The target is a STAS/SEC14 domain-containing protein from Cytophagales.

Target sequence: MITEVFSAPYATASYDSETLCITLVWNGSPTKDEYKQPFLAMIAFGRKTRVDSMLSDISQQGIISPDNRKWFEKEMMPQAVEAGLKRAAIVTNGNAFKLYYINLILSAVNKFPIVTKLFNKRPEAYEWLHSFQVAAVKK

Starting nanobody, numbered sequentially: QVQLQESGGGLVQAGGSLRLSCAASGSTDGIEPMGWYRQAPGKQREFVAISGDELKMYAGSVKGRFTISRDNAKNTVYLQMNSLEPEDTAVYYCNVALDVKEYWGQGTQVTVSA

Predicted starting complex, target first:
């Protein structure tokens, strides 16, 4: 079953109860406040519903401000761990500035029990996430 | 607005060295990070190196031969290119980010002859 978690012109997030995965897709360059909104919605959803995995597709996302990067590292990573997130896949178009910021996040994430991997395409990212996910209770 | 001025390109024999510079001017407060791309004739623009406050990254093809550095007081990024090969021949572009925008230089030609 697919449930809408967040929807705005700049980002959509949906939950698949068969795989326990949220898929977040970015579209364009969010404002500093808009950047925060889908994450806040996903944290609130994940406190009430089991979410094991996340896919974030940033291939159509613009550059993220340093303030939003710091906010994500300081505010969102701890809350994602508390909510039980296990794995994250990031889909990107190989832009070096995005990769620079992702590498900063990855170098800090070694303290958190969230396994993160980068991909160029969504199908490969889903295949990786599904190799760890078993939808044992979908019935 | 940010303006970028590249310099240091030229013709060099294989095995030689060049140092590229890129100076940023205008509204430069908060630039992070700065880097270099290159484009050979008939090929797509490719990443070379990037330097920010916390880390440096290099394309695999240039690791060990190229070194990126910055002078933050001058808002200038450098690319020291050693052990140059004919495959390094390209137009080299400076690229910087300020907040959520990226800026590109007009490029400087590097030509490596056999």
């Amino acid at each position: 079953m697919i449930t809408e978690v967040f929807s705005a012109p700049y980002a959509t997030a949906s939950y698949d109860s068969e795989t326990l995965c949220i898929t977040l897709v970015w579209n364009g360059s969010p404002t500093k406040d808009e950047y925060k909104q889908p994450f806040l919605a996903m944290i609130a959803f994940g406190r009430k519903t089991r979410v094991d995995s996340m896919l974030s597709d940033i291939s159509q996302q613009g550059i993220i401000s340093p303030d939003n990067r710091k906010w994500f590292e300081k505010e969102m990573m701890p809350q994602a761990v508390e909510a039980g997130l296990k794995r994250a896949a990031i889909v990107t178009n190989g832009n070096a500035f995005k990769l620079y910021y992702i590498n900063l996040i990855l170098s800090a994430v070694n303290k958190f029990p969230i396994v993160t991997k980068l991909f160029n395409k969504r199908p490969e990212a889903y295949e990786w996430l599904h190799s760890f996910q078993v939808a044992a209770v979908k019935k | 607005q940010v303006q970028l001025q590249e310099s240091g390109g030229g013709l060099v024999q294989a095995g030689g060295s060049l140092r590229l510079s890129c100076a940023a001017s205008g509204s430069t407060d908060g630039i992070e990070p700065m880097g270099w791309y290159r484009q050979a004739p008939g090929k797509q623009r490719e990443f070379v190196a990037i330097s920010g406050d916390e880390l440096k990254m290099y394309a695999g093809s240039v690791k060990g031969r190229f070194t990126i550095s910055r002078d933050n007081a001058k808002n200038t990024v450098y690319l020291q290119m050693n052990s140059l090969e004919p495959e390094d021949t390209a137009v080299y572009y400076c690229n910087v980010a300020l907040d959520v925008k990226e800026y590109w230089g007009q490029g400087t030609q590097v030509t490596v002859s056999a």

All structures and binding effects here are computed, not measured.

## Candidate 1

Problem: Is binding better after Leu55Tyr/Ala97Leu/Asp99Tyr, or not?

Solution: Far better, by prediction. In CDR2, Tyr55 keeps leucine's packing against target Tyr100 and Leu104, adding hydrogen bonds to Asn103 and the Tyr100 backbone. In CDR3, Leu97 reaches target Ile63, Phe97 and Tyr101, where alanine met only Phe97. Binder Tyr99 trades a salt bridge with target Lys32 for packing on Ser65 and Pro66. Any of these could contribute, and together they become the template, the design that gets edited next.

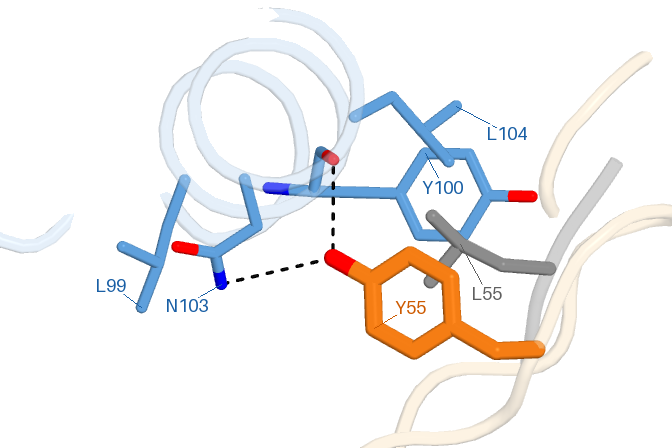
Leu55Tyr, with the old side chain gray, the new one orange, and target Leu99, Tyr100, Asn103 and Leu104 blue. These views use one predicted model apiece and draw its polar contacts as dashes; a bond that most other predictions lack is treated as absent in the text.

## Candidate 2

Problem: Would you expect Gly52Phe/Glu54Met/Val96Ile to help the nanobody engage the target?

Solution: No, it should greatly hinder engagement. In the template, Gly52 grazes target Tyr100, Glu54 contacts Tyr100 and Leu104, and Val96 brushes Phe97. The variant has no reliable pose. A ring replacing glycine may crowd CDR2, but that edit is not isolated.

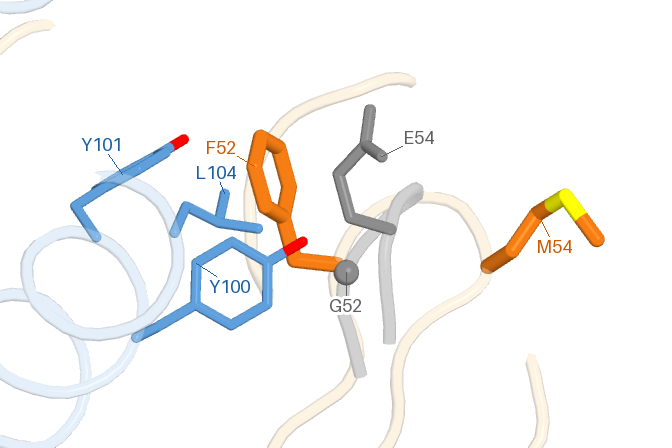
Gly52Phe/Glu54Met on the template's pose, near target Tyr100, Tyr101 and Leu104.

## Candidate 3

Problem: Is the Gly52Trp/Glu54Val/Tyr55Met variant worse at binding than the template?

Solution: Yes, it is predicted to be far worse, with no dependable pose. Methionine lacks Tyr55's hydroxyl, and binder Gly52 again gains a bulky ring beside target Tyr100. Either could matter, as could the valine.

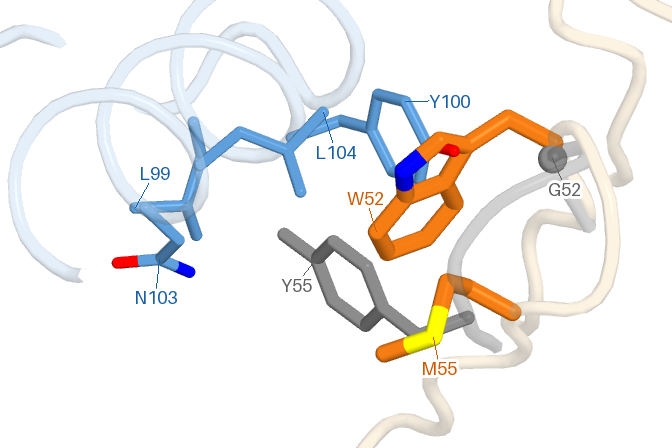
Gly52Trp/Tyr55Met on the template's pose, near target Tyr100, Asn103 and Leu104.

## Candidate 4

Problem: Does Ile50Leu improve binding, or not?

Solution: It does, in the prediction. Both side chains at this CDR2 position rest against target Ala96, Phe97 and Tyr100, so the contacts don't explain the gain. Leucine branches farther from the backbone and may fit this hydrophobic patch more comfortably. The template adopts it.

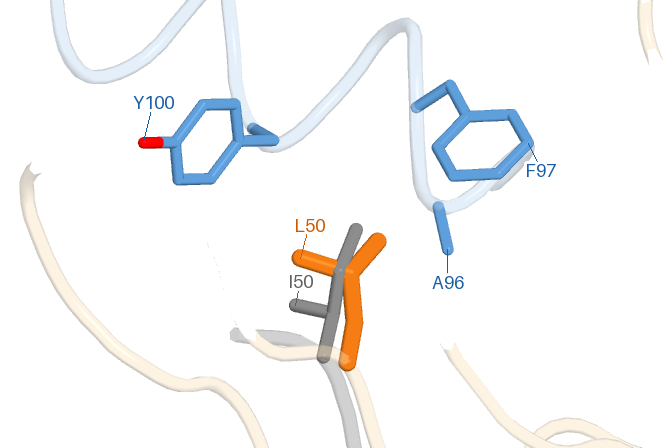
Ile50Leu beside target Ala96, Phe97 and Tyr100.

## Candidate 5

Problem: Would you expect Tyr55Leu/Asn95Met/Tyr99Leu to help engagement?

Solution: No, the expected effect is a large loss, and no convincing pose emerges. The binder gives up Tyr55's hydroxyl and the Tyr99 ring that lay on target Ser65 and Pro66, while putting a longer side chain beside target Phe97. These effects cannot be separated here.

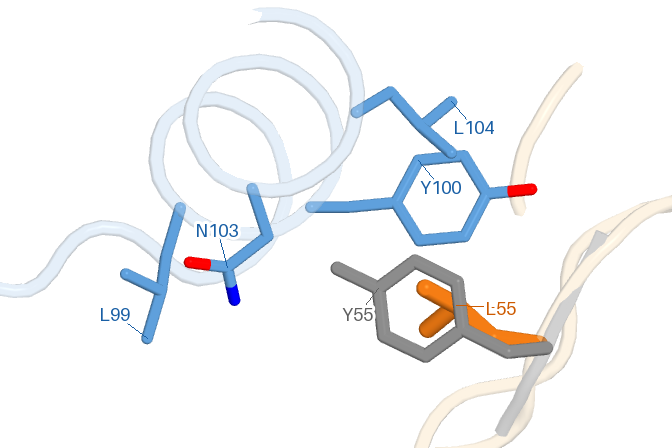
Tyr55Leu on the template's pose, near target Tyr100, Asn103 and Leu104.

## Candidate 6

Problem: Does the Asp53Tyr variant bind worse than the template?

Solution: Yes, modelled binding is worse. This CDR2 residue hydrogen-bonds to target Tyr100 through its backbone both before and after. The ring finds no new partner, and the contacts leave the loss unexplained.

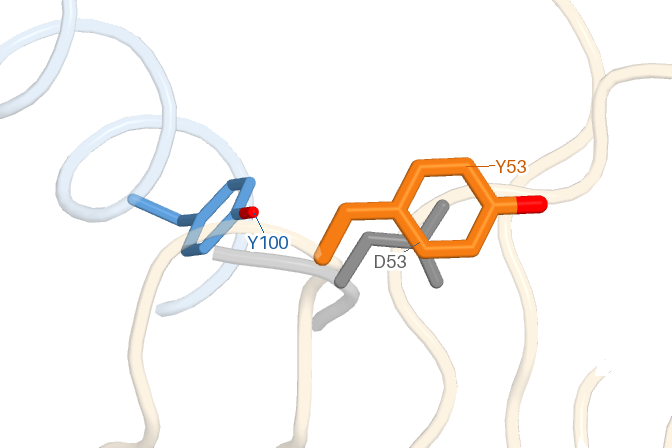
Asp53Tyr beside target Tyr100.

## Candidate 7

Problem: Is binding better after Asn95Thr in CDR3, or not?

Solution: Better, yes, as computed. Threonine packs on target Phe97 just as asparagine did, and its compact, less polar side chain may suit that ring better. The gain comes even though Glu32 and Pro33 in CDR1 lose their contacts with target Tyr101. Thr95 joins the template.

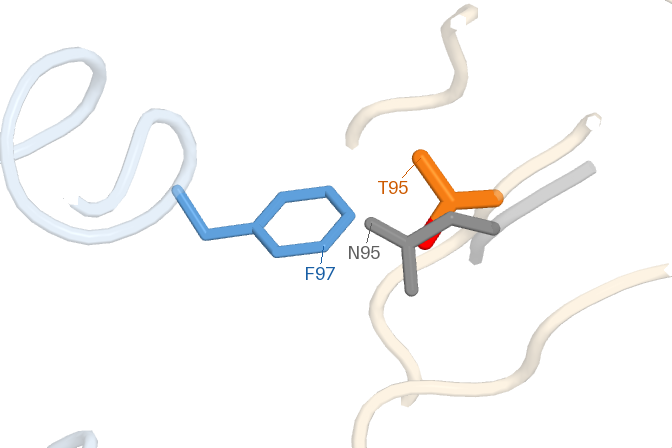
Asn95Thr beside target Phe97.

## Candidate 8

Problem: Would you expect Tyr55Met on its own to help the binder?

Solution: No, it should hinder engagement. Methionine packs against target Tyr100, Asn103 and Leu104, but tyrosine's hydrogen bonds to Asn103 and the Tyr100 backbone are gone. Packing alone seems a poor substitute.

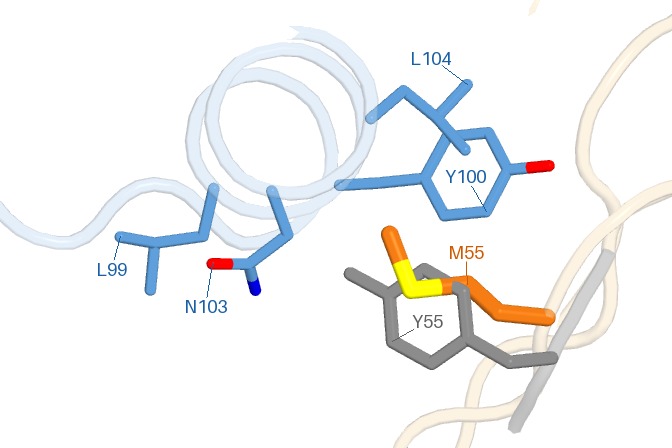
Tyr55Met beside target Tyr100, Asn103 and Leu104.

## Candidate 9

Problem: Is the Tyr55Leu variant a weaker binder than the template?

Solution: Yes, it is predicted to be weaker. The restored leucine touches target Tyr100, Asn103 and Leu104 without hydrogen bonding, and binder Glu54 loses its backbone bond to Tyr100. This reversal suggests that Tyr55 supplies part of the first candidate's gain.

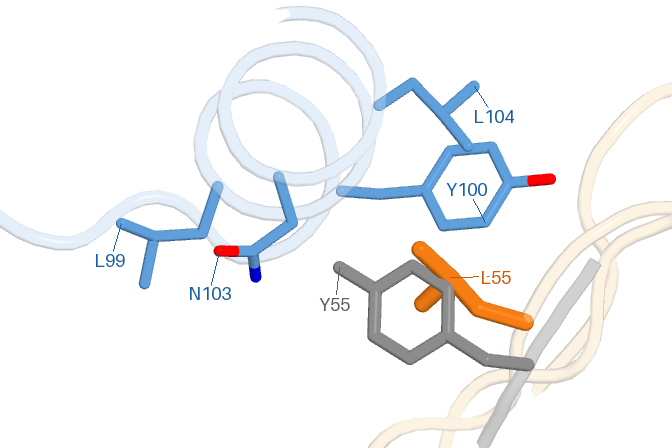
Tyr55Leu beside target Tyr100, Asn103 and Leu104.

## Candidate 10

Problem: Is binding better after Tyr55Lys, or not?

Solution: Not better. The prediction is far worse. Lysine still lies against target Tyr100 and Leu104, but loses both hydrogen bonds and all contact with Asn103. An unpaired charge near hydrophobic residues may add to the cost. Binder Glu32, Pro33 and Leu97 regain contact with target Tyr101, which does not compensate.

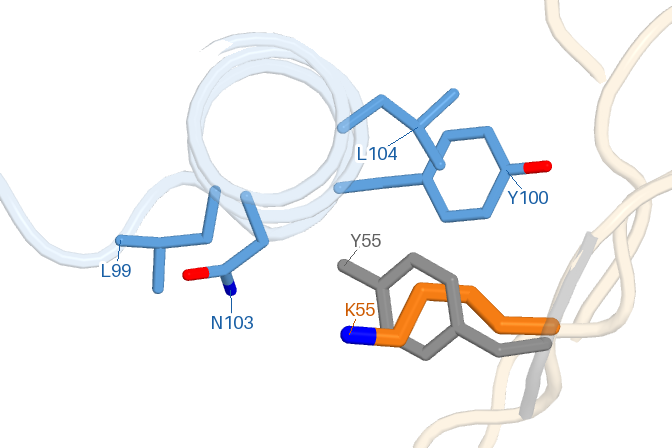
Tyr55Lys beside target Tyr100, Asn103 and Leu104.

## Candidate 11

Problem: Would you expect Leu50Ile/Met57Leu/Leu97Ile to help engagement?

Solution: No, it should hinder it badly, and the pose becomes uncertain. In the template, Met57 in CDR2 covers target Leu99 and Tyr100, while Leu97 meets Ile63 and Phe97. Position 50 also reverts to the less favored isoleucine. All three stay hydrophobic, so shape probably matters, though no single edit can be blamed.

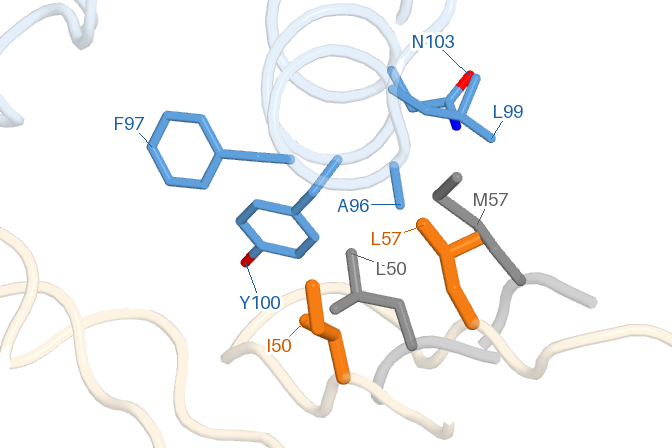
Leu50Ile/Met57Leu near target Ala96, Phe97, Leu99 and Tyr100.

## Candidate 12

Problem: Does Thr95Leu bind worse than the template?

Solution: Yes, far worse in the model. Leucine still touches target Phe97, but its neighbors rearrange. Framework Tyr37 shifts its packing from target Ala96 to Phe97, binder Glu102 loses Phe97, and CDR1 regains Tyr101. The site seems to reward a compact side chain over a larger, greasier one.

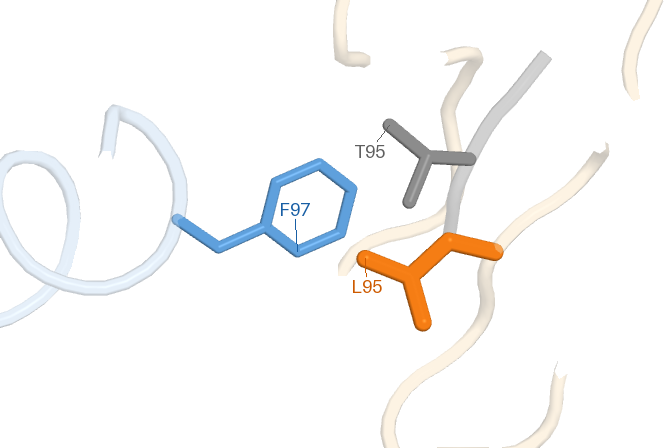
Thr95Leu beside target Phe97.

## Candidate 13

Problem: Does Glu102Arg in CDR3 improve binding, or not?

Solution: It does not. Predicted binding is far worse, with no trustworthy pose. Glutamate packs on target Ile63 and Phe97 and hydrogen-bonds to target Asn95. Arginine is longer, oppositely charged and a hydrogen-bond donor, so it probably cannot fill the same role.

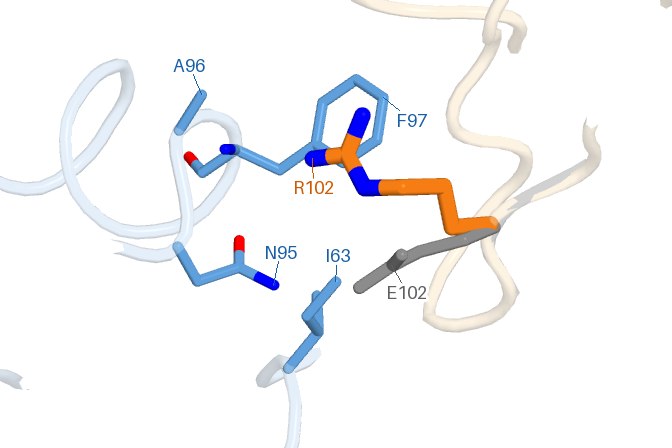
Glu102Arg on the template's pose, near target Ile63, Asn95 and Phe97.

## Candidate 14

Problem: Would you expect Glu102Ser to help the nanobody?

Solution: No, it should hinder engagement. Serine keeps glutamate's contact with target Phe97, but loses Ile63 and the hydrogen bond to target Asn95. It is polar, yet apparently too short to span these residues.

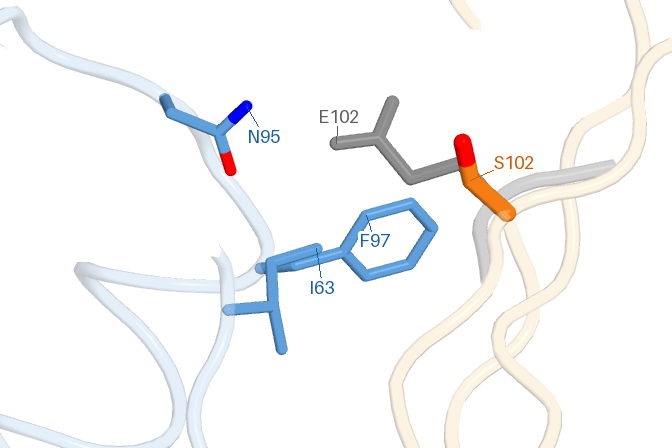
Glu102Ser beside target Ile63, Asn95 and Phe97.

## Candidate 15

Problem: Is the Asp53Leu variant worse at binding than the template?

Solution: No, the predictions are comparable. The backbone hydrogen bond to target Tyr100 survives, and the side chain adds no contact. Aspartate's charge therefore looks dispensable, and tyrosine's earlier cost may reflect its bulk. The template keeps Asp53.

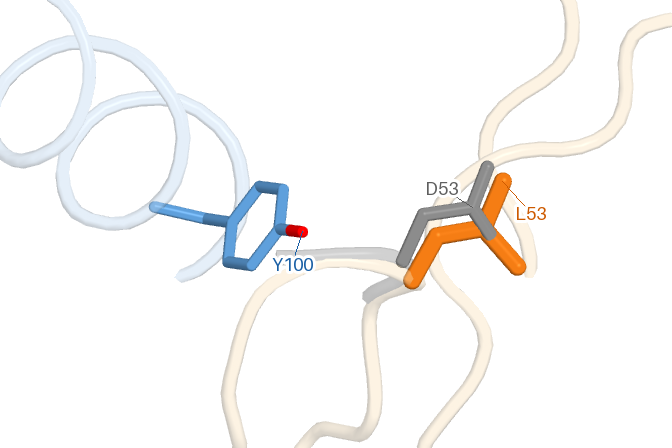
Asp53Leu beside target Tyr100.

## Candidate 16

Problem: Is binding better after Tyr55Met/Tyr99Val/Glu102Ser, or not?

Solution: No, it is computed to be far worse, without a credible pose. Tyr55Met and Glu102Ser each remove hydrogen bonds and score poorly alone. Valine also replaces the ring against target Ser65 and Pro66, but its share of the loss is unknown.

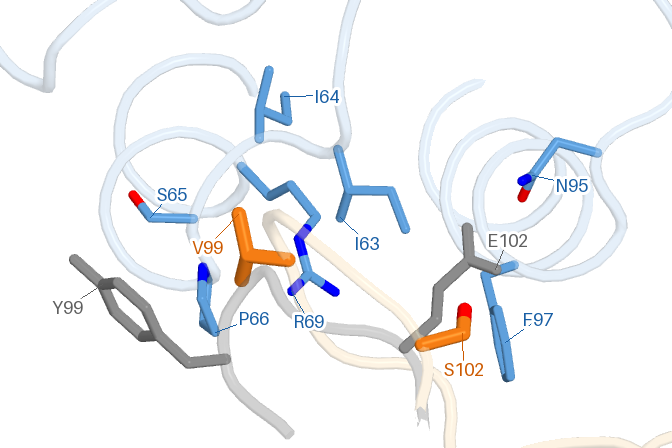
Tyr99Val/Glu102Ser on the template's pose, near target Ile63, Ser65, Pro66, Asn95 and Phe97.

## Candidate 17

Problem: Would you expect Tyr55Trp to help engagement?

Solution: No, it should hinder it. Tryptophan packs on target Tyr100, Asn103 and Leu104 but makes neither of tyrosine's hydrogen bonds. Binder Leu50 and Glu54 also lose their contacts with Tyr100. An aromatic ring alone appears insufficient, and this larger one may displace its neighbors.

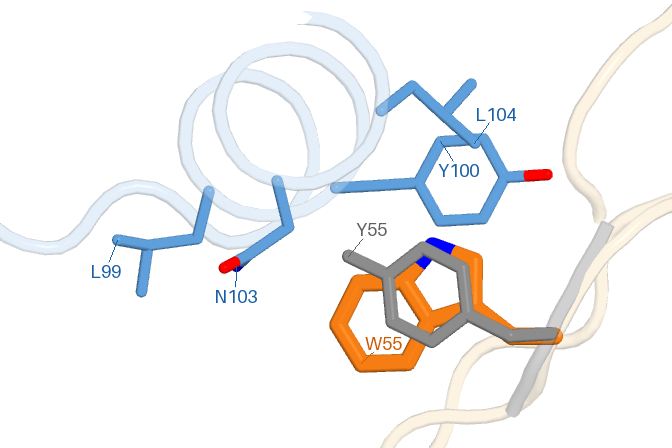
Tyr55Trp beside target Tyr100, Asn103 and Leu104.

## What this target wants

The best design is candidate 7, carrying Ile50Leu/Leu55Tyr/Asn95Thr/Ala97Leu/Asp99Tyr. It is predicted to bind far better than the start, with moderate confidence in the interface.

Final sequence: QVQLQESGGGLVQAGGSLRLSCAASGSTDGIEPMGWYRQAPGKQREFVALSGDEYKMYAGSVKGRFTISRDNAKNTVYLQMNSLEPEDTAVYYCTVLLYVKEYWGQGTQVTVSA

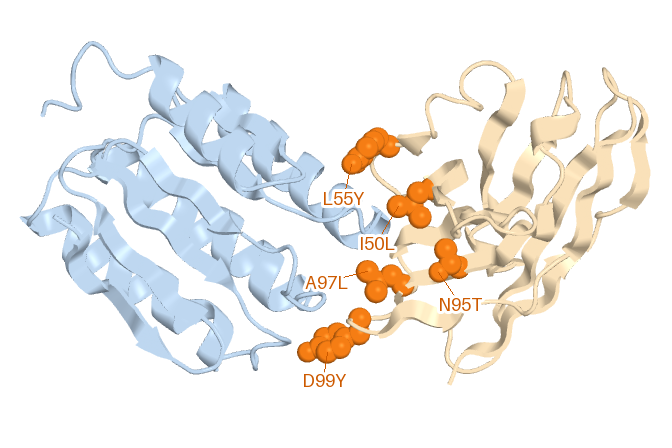
The final complex, with the target pale blue, the binder pale orange and the edited side chains as orange spheres.

The predictions favor close packing around the target's helical Ala96, Phe97, Tyr100 and Leu104, secured by well-placed hydrogen bonds. On the binder, they prefer tyrosine at 55, bonding to target Asn103 and the Tyr100 backbone, leucine at 50 and compact threonine at 95. At 102, glutamate does best, linking target Ile63, Asn95 and Phe97. Binder Met57, Leu97 and Tyr99 extend the packing, though none is tested alone, and position 53 accepts aspartate or leucine.

The predictions disfavor every tested replacement for Tyr55, especially lysine, along with tyrosine at 53, leucine at 95, and arginine or serine at 102. Large rings at binder position 52 are also suspect, although they appear only alongside other edits.